# Side-chain swaps in a minibinder for phosphoribosylglycinamide formyltransferase

The target is phosphoribosylglycinamide formyltransferase from Bacillota: MMKKSTSNSKKIAVLISGSGTNLQAIIDSCQNKIINGKISVVISNKENAYGLTRAKNASIKTLVCKDNDILLDTLIKEKIDLVVLAGYLKILPQKIIDEFEAKIINIHPSLIPSFCGMGFYGRKVHEKVYEKGVKFTGATTHFVTKDADDGPIIYQEIVKIDQEDTIDDIAKNVLEKEHEILIKSVKDFCDDLFYIKNNKVFVKNRSF

The starting design is a helical minibinder of 78 residues: NEEEDEKEIDKIYKEIEKMNRKKQKKLIKKFIKKLDKEQAKEYREKIEEVIIFEEVLDLLYEVLLEYFKERRERRKNQ

One side of the target site presents Asn48, Ala49, Tyr50, Thr53, Arg54 and Asn57 to binder helices 1 and 4. Target Ser19 also meets helix 4. The other side presents Arg123, Ile167, Asp168, Ala171, Lys172 and Leu175, mainly to the binder loop before helix 4 and its neighbours.

Every structure and outcome here is a computed view of the interface, with no laboratory measurement behind it. Each variant carries swaps in the binder and is compared with the parent, the best design up to that point.

1. The swaps are glutamate 17 to phenylalanine and glutamate 62 to lysine. The predicted hold on the target is much looser, and the parent stays. In the parent, Glu17 forms a salt bridge with target Arg54, while binder Glu62 has no consistent partner. The variant cannot be placed reliably. Losing the bridge is a plausible cause, although the charge reversal at 62 may contribute.

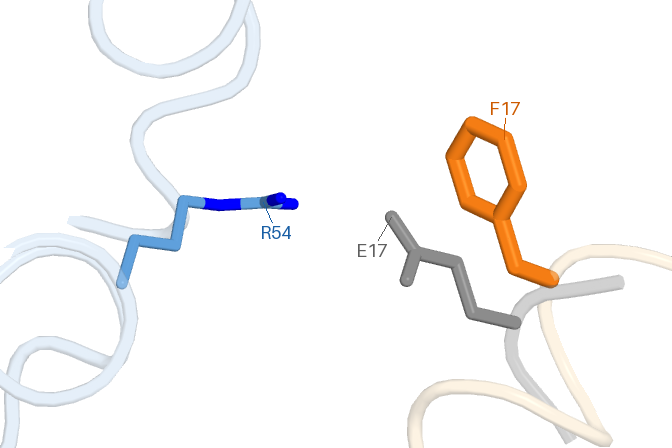
Glutamate 17 to phenylalanine beside target Arg54, with the old side chain gray, the new one orange and the target's residues blue. Dashes in these pictures mark polar contacts in a single prediction; the text follows the consensus of the predictions, so the two can differ.

2. Changing aspartate 10 to glutamine, phenylalanine 53 to histidine and glutamate 54 to phenylalanine has the predicted consequence of greatly weakened binding. The parent's Asp10 hydrogen-bonds to target Tyr50 and Asn57, its Phe53 rests against target Lys172 and Leu175, and its Glu54 only grazes the surface. No dependable arrangement emerges for the variant. Glutamine may overshoot aspartate's partners, and histidine offers a more polar ring for packing.

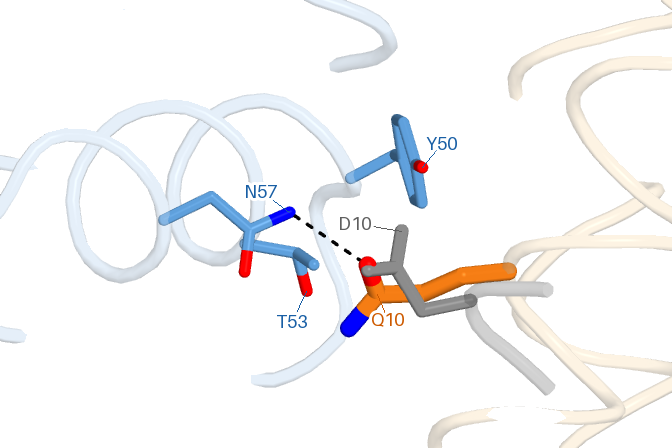
Aspartate 10 to glutamine, with target Tyr50, Thr53 and Asn57.

3. For isoleucine 52 to leucine, glutamate 54 to lysine and glutamate 55 to leucine, computed binding is far weaker. The parent's Ile52 nestles among target Arg123, Ile167 and Ala171, and its Glu55 pairs with that same arginine. The swaps reshape a nonpolar contact, remove a salt bridge and reverse a charge. With the variant's position uncertain, any of these could be responsible.

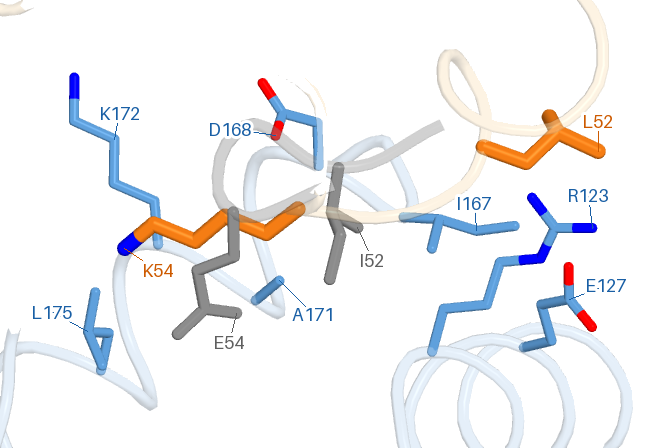
Isoleucine 52 to leucine and glutamate 54 to lysine, overlaid on the parent's pose near target Arg123, Ile167, Ala171 and Leu175.

4. Once phenylalanine 53 to asparagine and glutamate 55 to arginine are introduced, the modelled interaction weakens sharply. The new contacts are unresolved, but the old ones suggest why. Asparagine lacks the broad ring that covers target Lys172 and Leu175, and arginine puts a positive charge where the parent's glutamate attracts target Arg123.

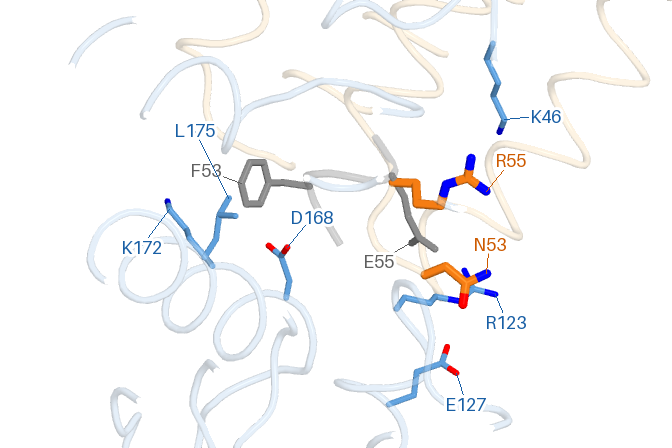
Phenylalanine 53 to asparagine and glutamate 55 to arginine, overlaid on the parent's pose near target Arg123, Lys172 and Leu175.

5. This variant changes glutamate 49 to methionine and aspartate 58 to alanine. Its predicted hold is much looser, with no trustworthy fit. In the parent, Glu49 hydrogen-bonds to target Arg123 through its own backbone, which methionine could in principle still do. Binder Asp58 instead uses its side chain to reach the backbone of target Ser19. Alanine cannot make that bond, so it is the likelier culprit, though neither swap is tested alone.

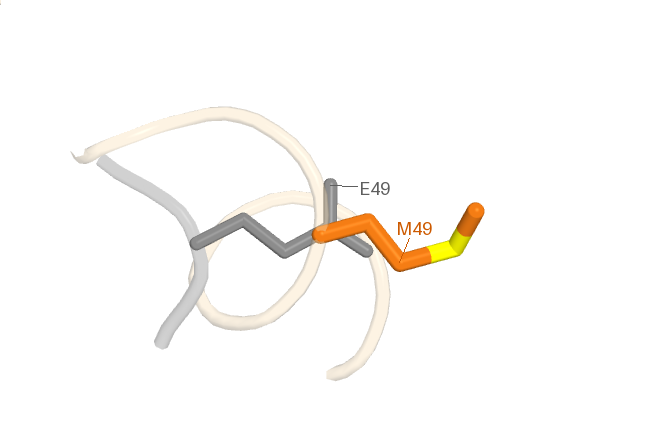
Glutamate 49 to methionine, overlaid on the parent's pose, with no target residue near enough to draw.

6. The expected consequence of tyrosine 13 to tryptophan is severely weakened binding. Binder Tyr13, on helix 1, lies against target Tyr50, and this swap alone leaves the complex without a convincing arrangement. Both side chains are aromatic, so the position probably depends on something more particular, such as the size and shape of tyrosine's ring.

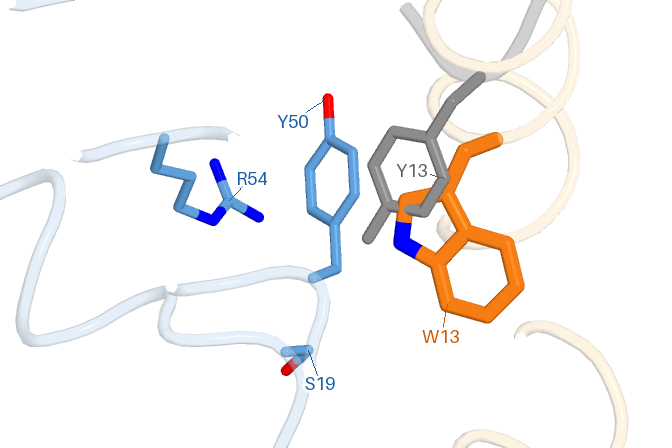
Tyrosine 13 to tryptophan, with target Ser19, Tyr50 and Arg54.

7. For phenylalanine 53 to tyrosine, computed binding is tighter, and this variant becomes the parent. At the start of helix 4, either residue presses on target Lys172 and Leu175 and hydrogen-bonds through its backbone to target Asp168. The unchanged contacts do not explain the gain. A hydroxyl may suit the charged surroundings while the ring preserves the packing.

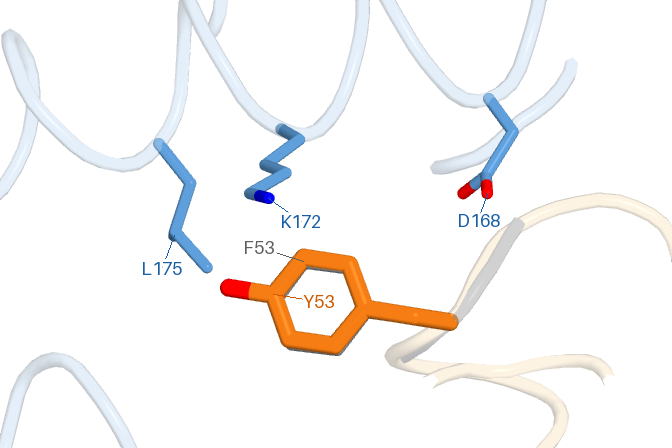
Phenylalanine 53 to tyrosine, with target Asp168, Lys172 and Leu175.

8. Once arginine 21 to histidine and valine 50 to aspartate are introduced, the predicted interaction weakens, so neither is kept. Binder His21 still touches target Asp168 but lacks arginine's salt bridge. In the binder loop, Asp50 gains a salt bridge and a backbone hydrogen bond to target Arg123, which valine only brushes, and binder Glu54 gains a hydrogen bond to target Ser19. However, binder Glu49 loses its bond to Arg123, and binder Ile51 comes away from target Arg123 and Ile167. The new contacts may cost more than they return.

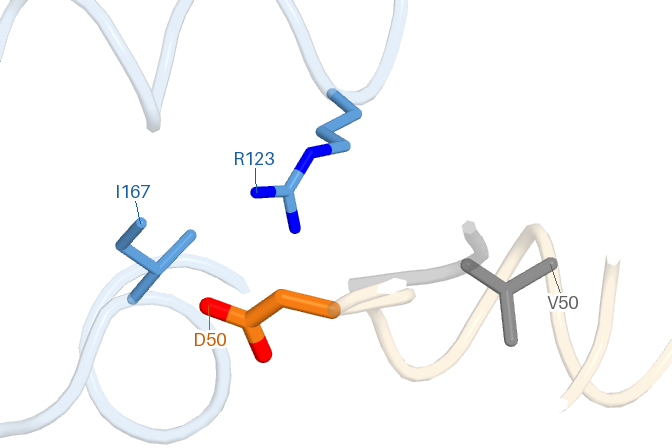
Valine 50 to aspartate near target Arg123 and Ile167, with the parent overlaid on the variant's pose.

9. Here the swaps are glutamate 49 to aspartate and aspartate 58 to serine. The modelled hold is far looser, and the binder's placement becomes uncertain. These positions bond to target Arg123 and Ser19, respectively, in the parent. Keeping an acid at 49 and a polar group at 58 is not enough: serine may be too short to reach the target backbone, and aspartate may destabilize helix 3.

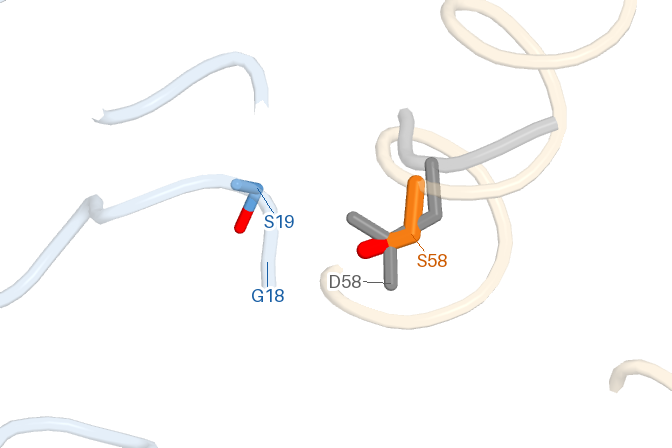
Aspartate 58 to serine, with target Gly18 and Ser19.

10. Changing isoleucine 51 to phenylalanine, isoleucine 52 to arginine and tyrosine 53 to isoleucine results in greatly weakened predicted binding. Binder Phe51 keeps target Arg123 but loses Ile167. Binder Arg52 leaves target Arg123, Ile167 and Ala171 for Gly122 and His126. Binder Ile53 retains its packing partners but loses the backbone bond to target Asp168, and the bridge from binder Glu55 to target Arg123 also goes. Together, the swaps seem to unseat the loop from its nonpolar patch.

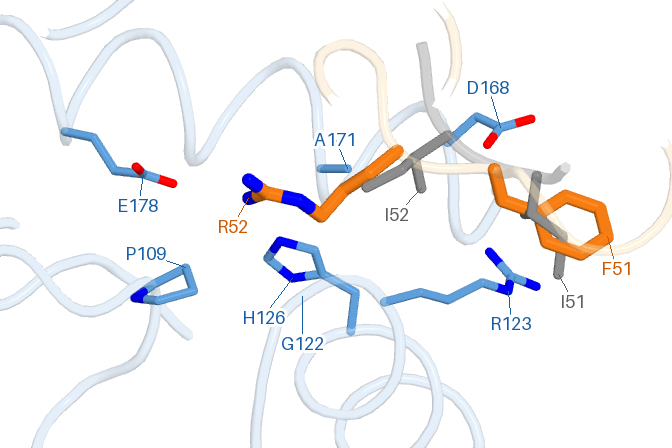
Isoleucine 52 to arginine and isoleucine 51 to phenylalanine, with target Gly122, Arg123, His126 and Ala171.

11. Computed for tyrosine 61 to isoleucine, binding is much weaker. The parent's Tyr61, on helix 4, spreads across target Asn48, Ala49 and Tyr50 and hydrogen-bonds to target Thr53. Isoleucine has neither the flat ring nor the hydroxyl, and the variant finds no reliable position. Lost packing, the lost bond or both could account for this.

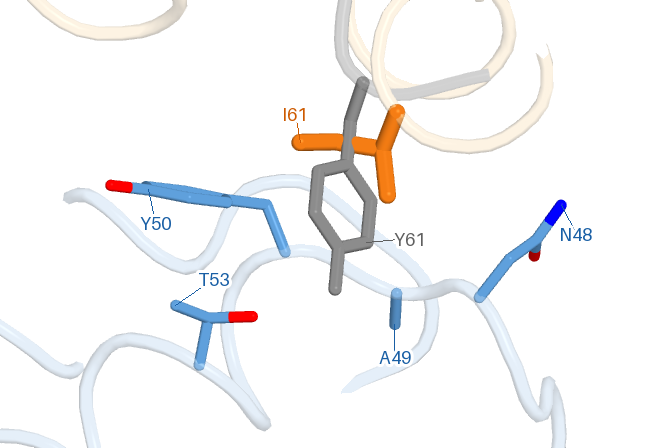
Tyrosine 61 to isoleucine, with target Asn48, Ala49, Tyr50 and Thr53.

12. With glutamate 17 to phenylalanine, tyrosine 53 to phenylalanine and glutamate 54 to phenylalanine in place, the predicted interaction weakens greatly. The variant, whose geometry is unclear, undoes the gain of variant 7. It also removes the acids that bridge to target Arg54 and, in this parent, hydrogen-bond to target Thr21. Binder Phe17 and Phe54 each appear in an earlier poor variant, but never alone.

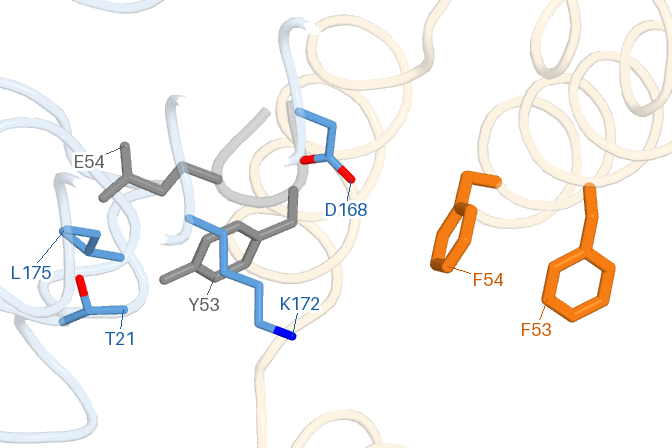
Tyrosine 53 to phenylalanine and glutamate 54 to phenylalanine, overlaid on the parent's pose near target Thr21, Asp168, Lys172 and Leu175.

13. The swaps are lysine 14 to glutamine, glutamine 39 to lysine and glutamate 48 to lysine. The predicted hold is tighter, and all three pass into the new parent. Binder position 14 only skims target Tyr50 and Asn57 before and after, while positions 39 and 48 on helix 3 make no lasting contact. Binder Glu54 now sits near target Glu178, a normally unfavourable meeting of like charges. The contacts leave this improvement unexplained.

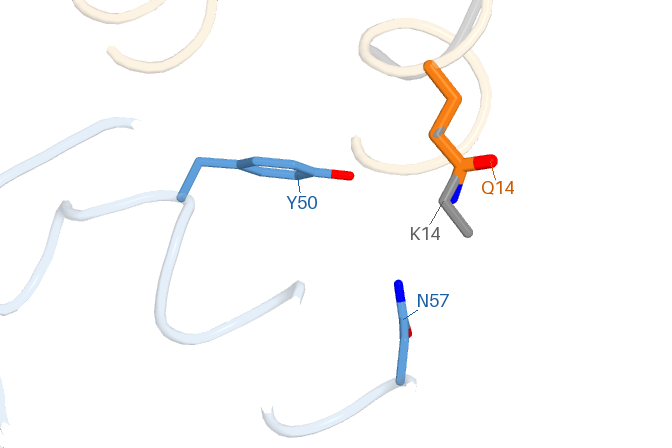
Lysine 14 to glutamine, with target Tyr50 and Asn57.

14. The predicted consequence of arginine 21 to threonine and lysine 29 to arginine is strengthened binding, and this variant takes over as parent. On helix 2, Thr21 trades the salt bridge with target Asp168 for hydrogen bonds to target Asp168 and Lys172. Binder Tyr53 picks up packing against that lysine, and binder Glu54 no longer crowds target Glu178. A short hydroxyl side chain may serve this mixed-charge spot better than arginine or the histidine of variant 8. Binder position 29 has no steady partner either way, but its contribution cannot be excluded.

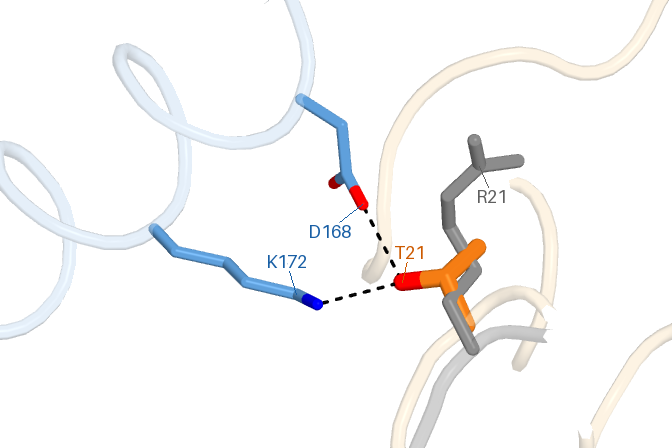
Arginine 21 to threonine, with target Asp168 and Lys172.

15. For aspartate 10 to glutamate, glutamate 55 to isoleucine and leucine 57 to phenylalanine, computed binding is far weaker, and no clear complex emerges. As in variant 2, a longer residue at 10 may misalign the bonds to target Tyr50 and Asn57. Isoleucine also forfeits the bridge to target Arg123, and phenylalanine may be too bulky where binder Leu57 meets target Ser19.

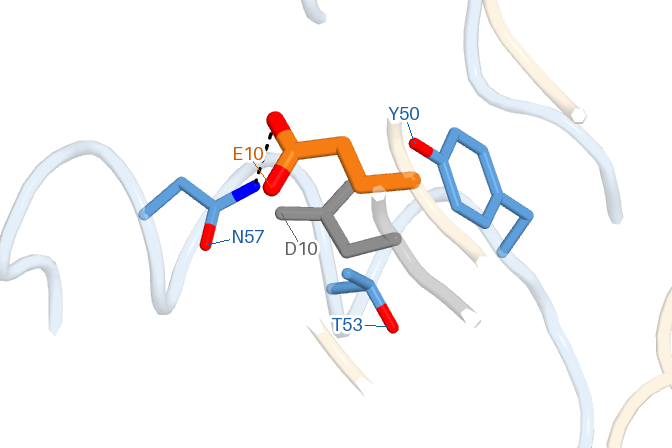
Aspartate 10 to glutamate, with target Tyr50, Thr53 and Asn57.

16. Once glutamine 14 to lysine, isoleucine 51 to leucine and leucine 65 to proline are introduced, the modelled interaction weakens drastically, and the parent stays. The parent's Ile51 leans on target Arg123 and Ile167, and its Leu65 on target Asn48. The variant's contacts cannot be read with confidence. Proline may distort helix 4, leucine may fit the loop differently, and restoring Lys14 reverses part of variant 13.

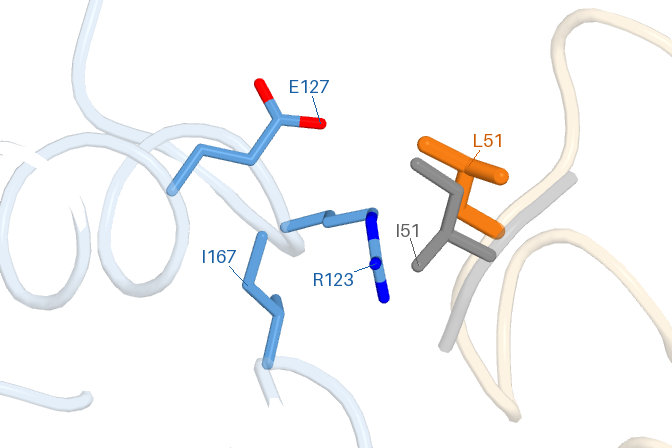
Isoleucine 51 to leucine, with target Arg123, Glu127 and Ile167.

The best design overall is variant 14, which carries Gln14, Thr21, Arg29, Lys39, Lys48 and Tyr53. Its interface is confidently modelled, and its predicted binding is far better than the starting design's.

Its sequence is: NEEEDEKEIDKIYQEIEKMNTKKQKKLIRKFIKKLDKEKAKEYREKIKEVIIYEEVLDLLYEVLLEYFKERRERRKNQ

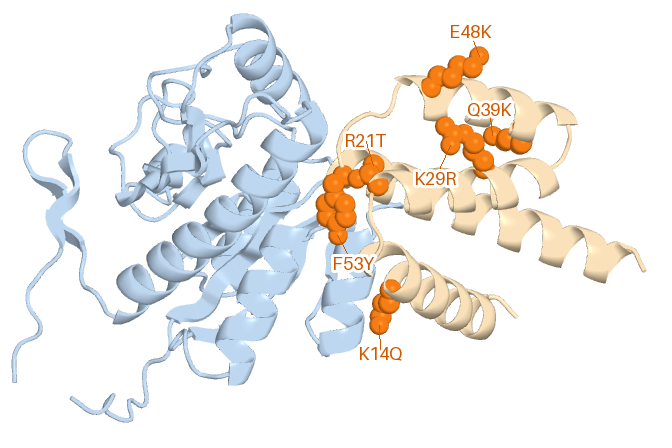
The whole final complex, with the target pale blue, the binder pale orange and side chains that differ from the start as orange spheres.

Around target Tyr50, the predictions favor tyrosines at binder positions 13 and 61, each supported by a single swap. Against target Lys172 and Leu175, they prefer tyrosine to phenylalanine at binder position 53, also tested alone. Less directly, grouped swaps support binder Asp10 for target Tyr50 and Asn57, Asp58 for the backbone of target Ser19, and Glu17 and Glu55 opposite target Arg54 and Arg123. They also point to isoleucines at binder positions 51 and 52 over target Ile167, and a small polar threonine at 21 beside target Asp168 and Lys172.

The predictions argue against enlarging the ring at 13 or removing it at 61. They also discourage combinations that strip or lengthen the binder's contacting acids, add bulk or charge to its loop, or put proline in helix 4.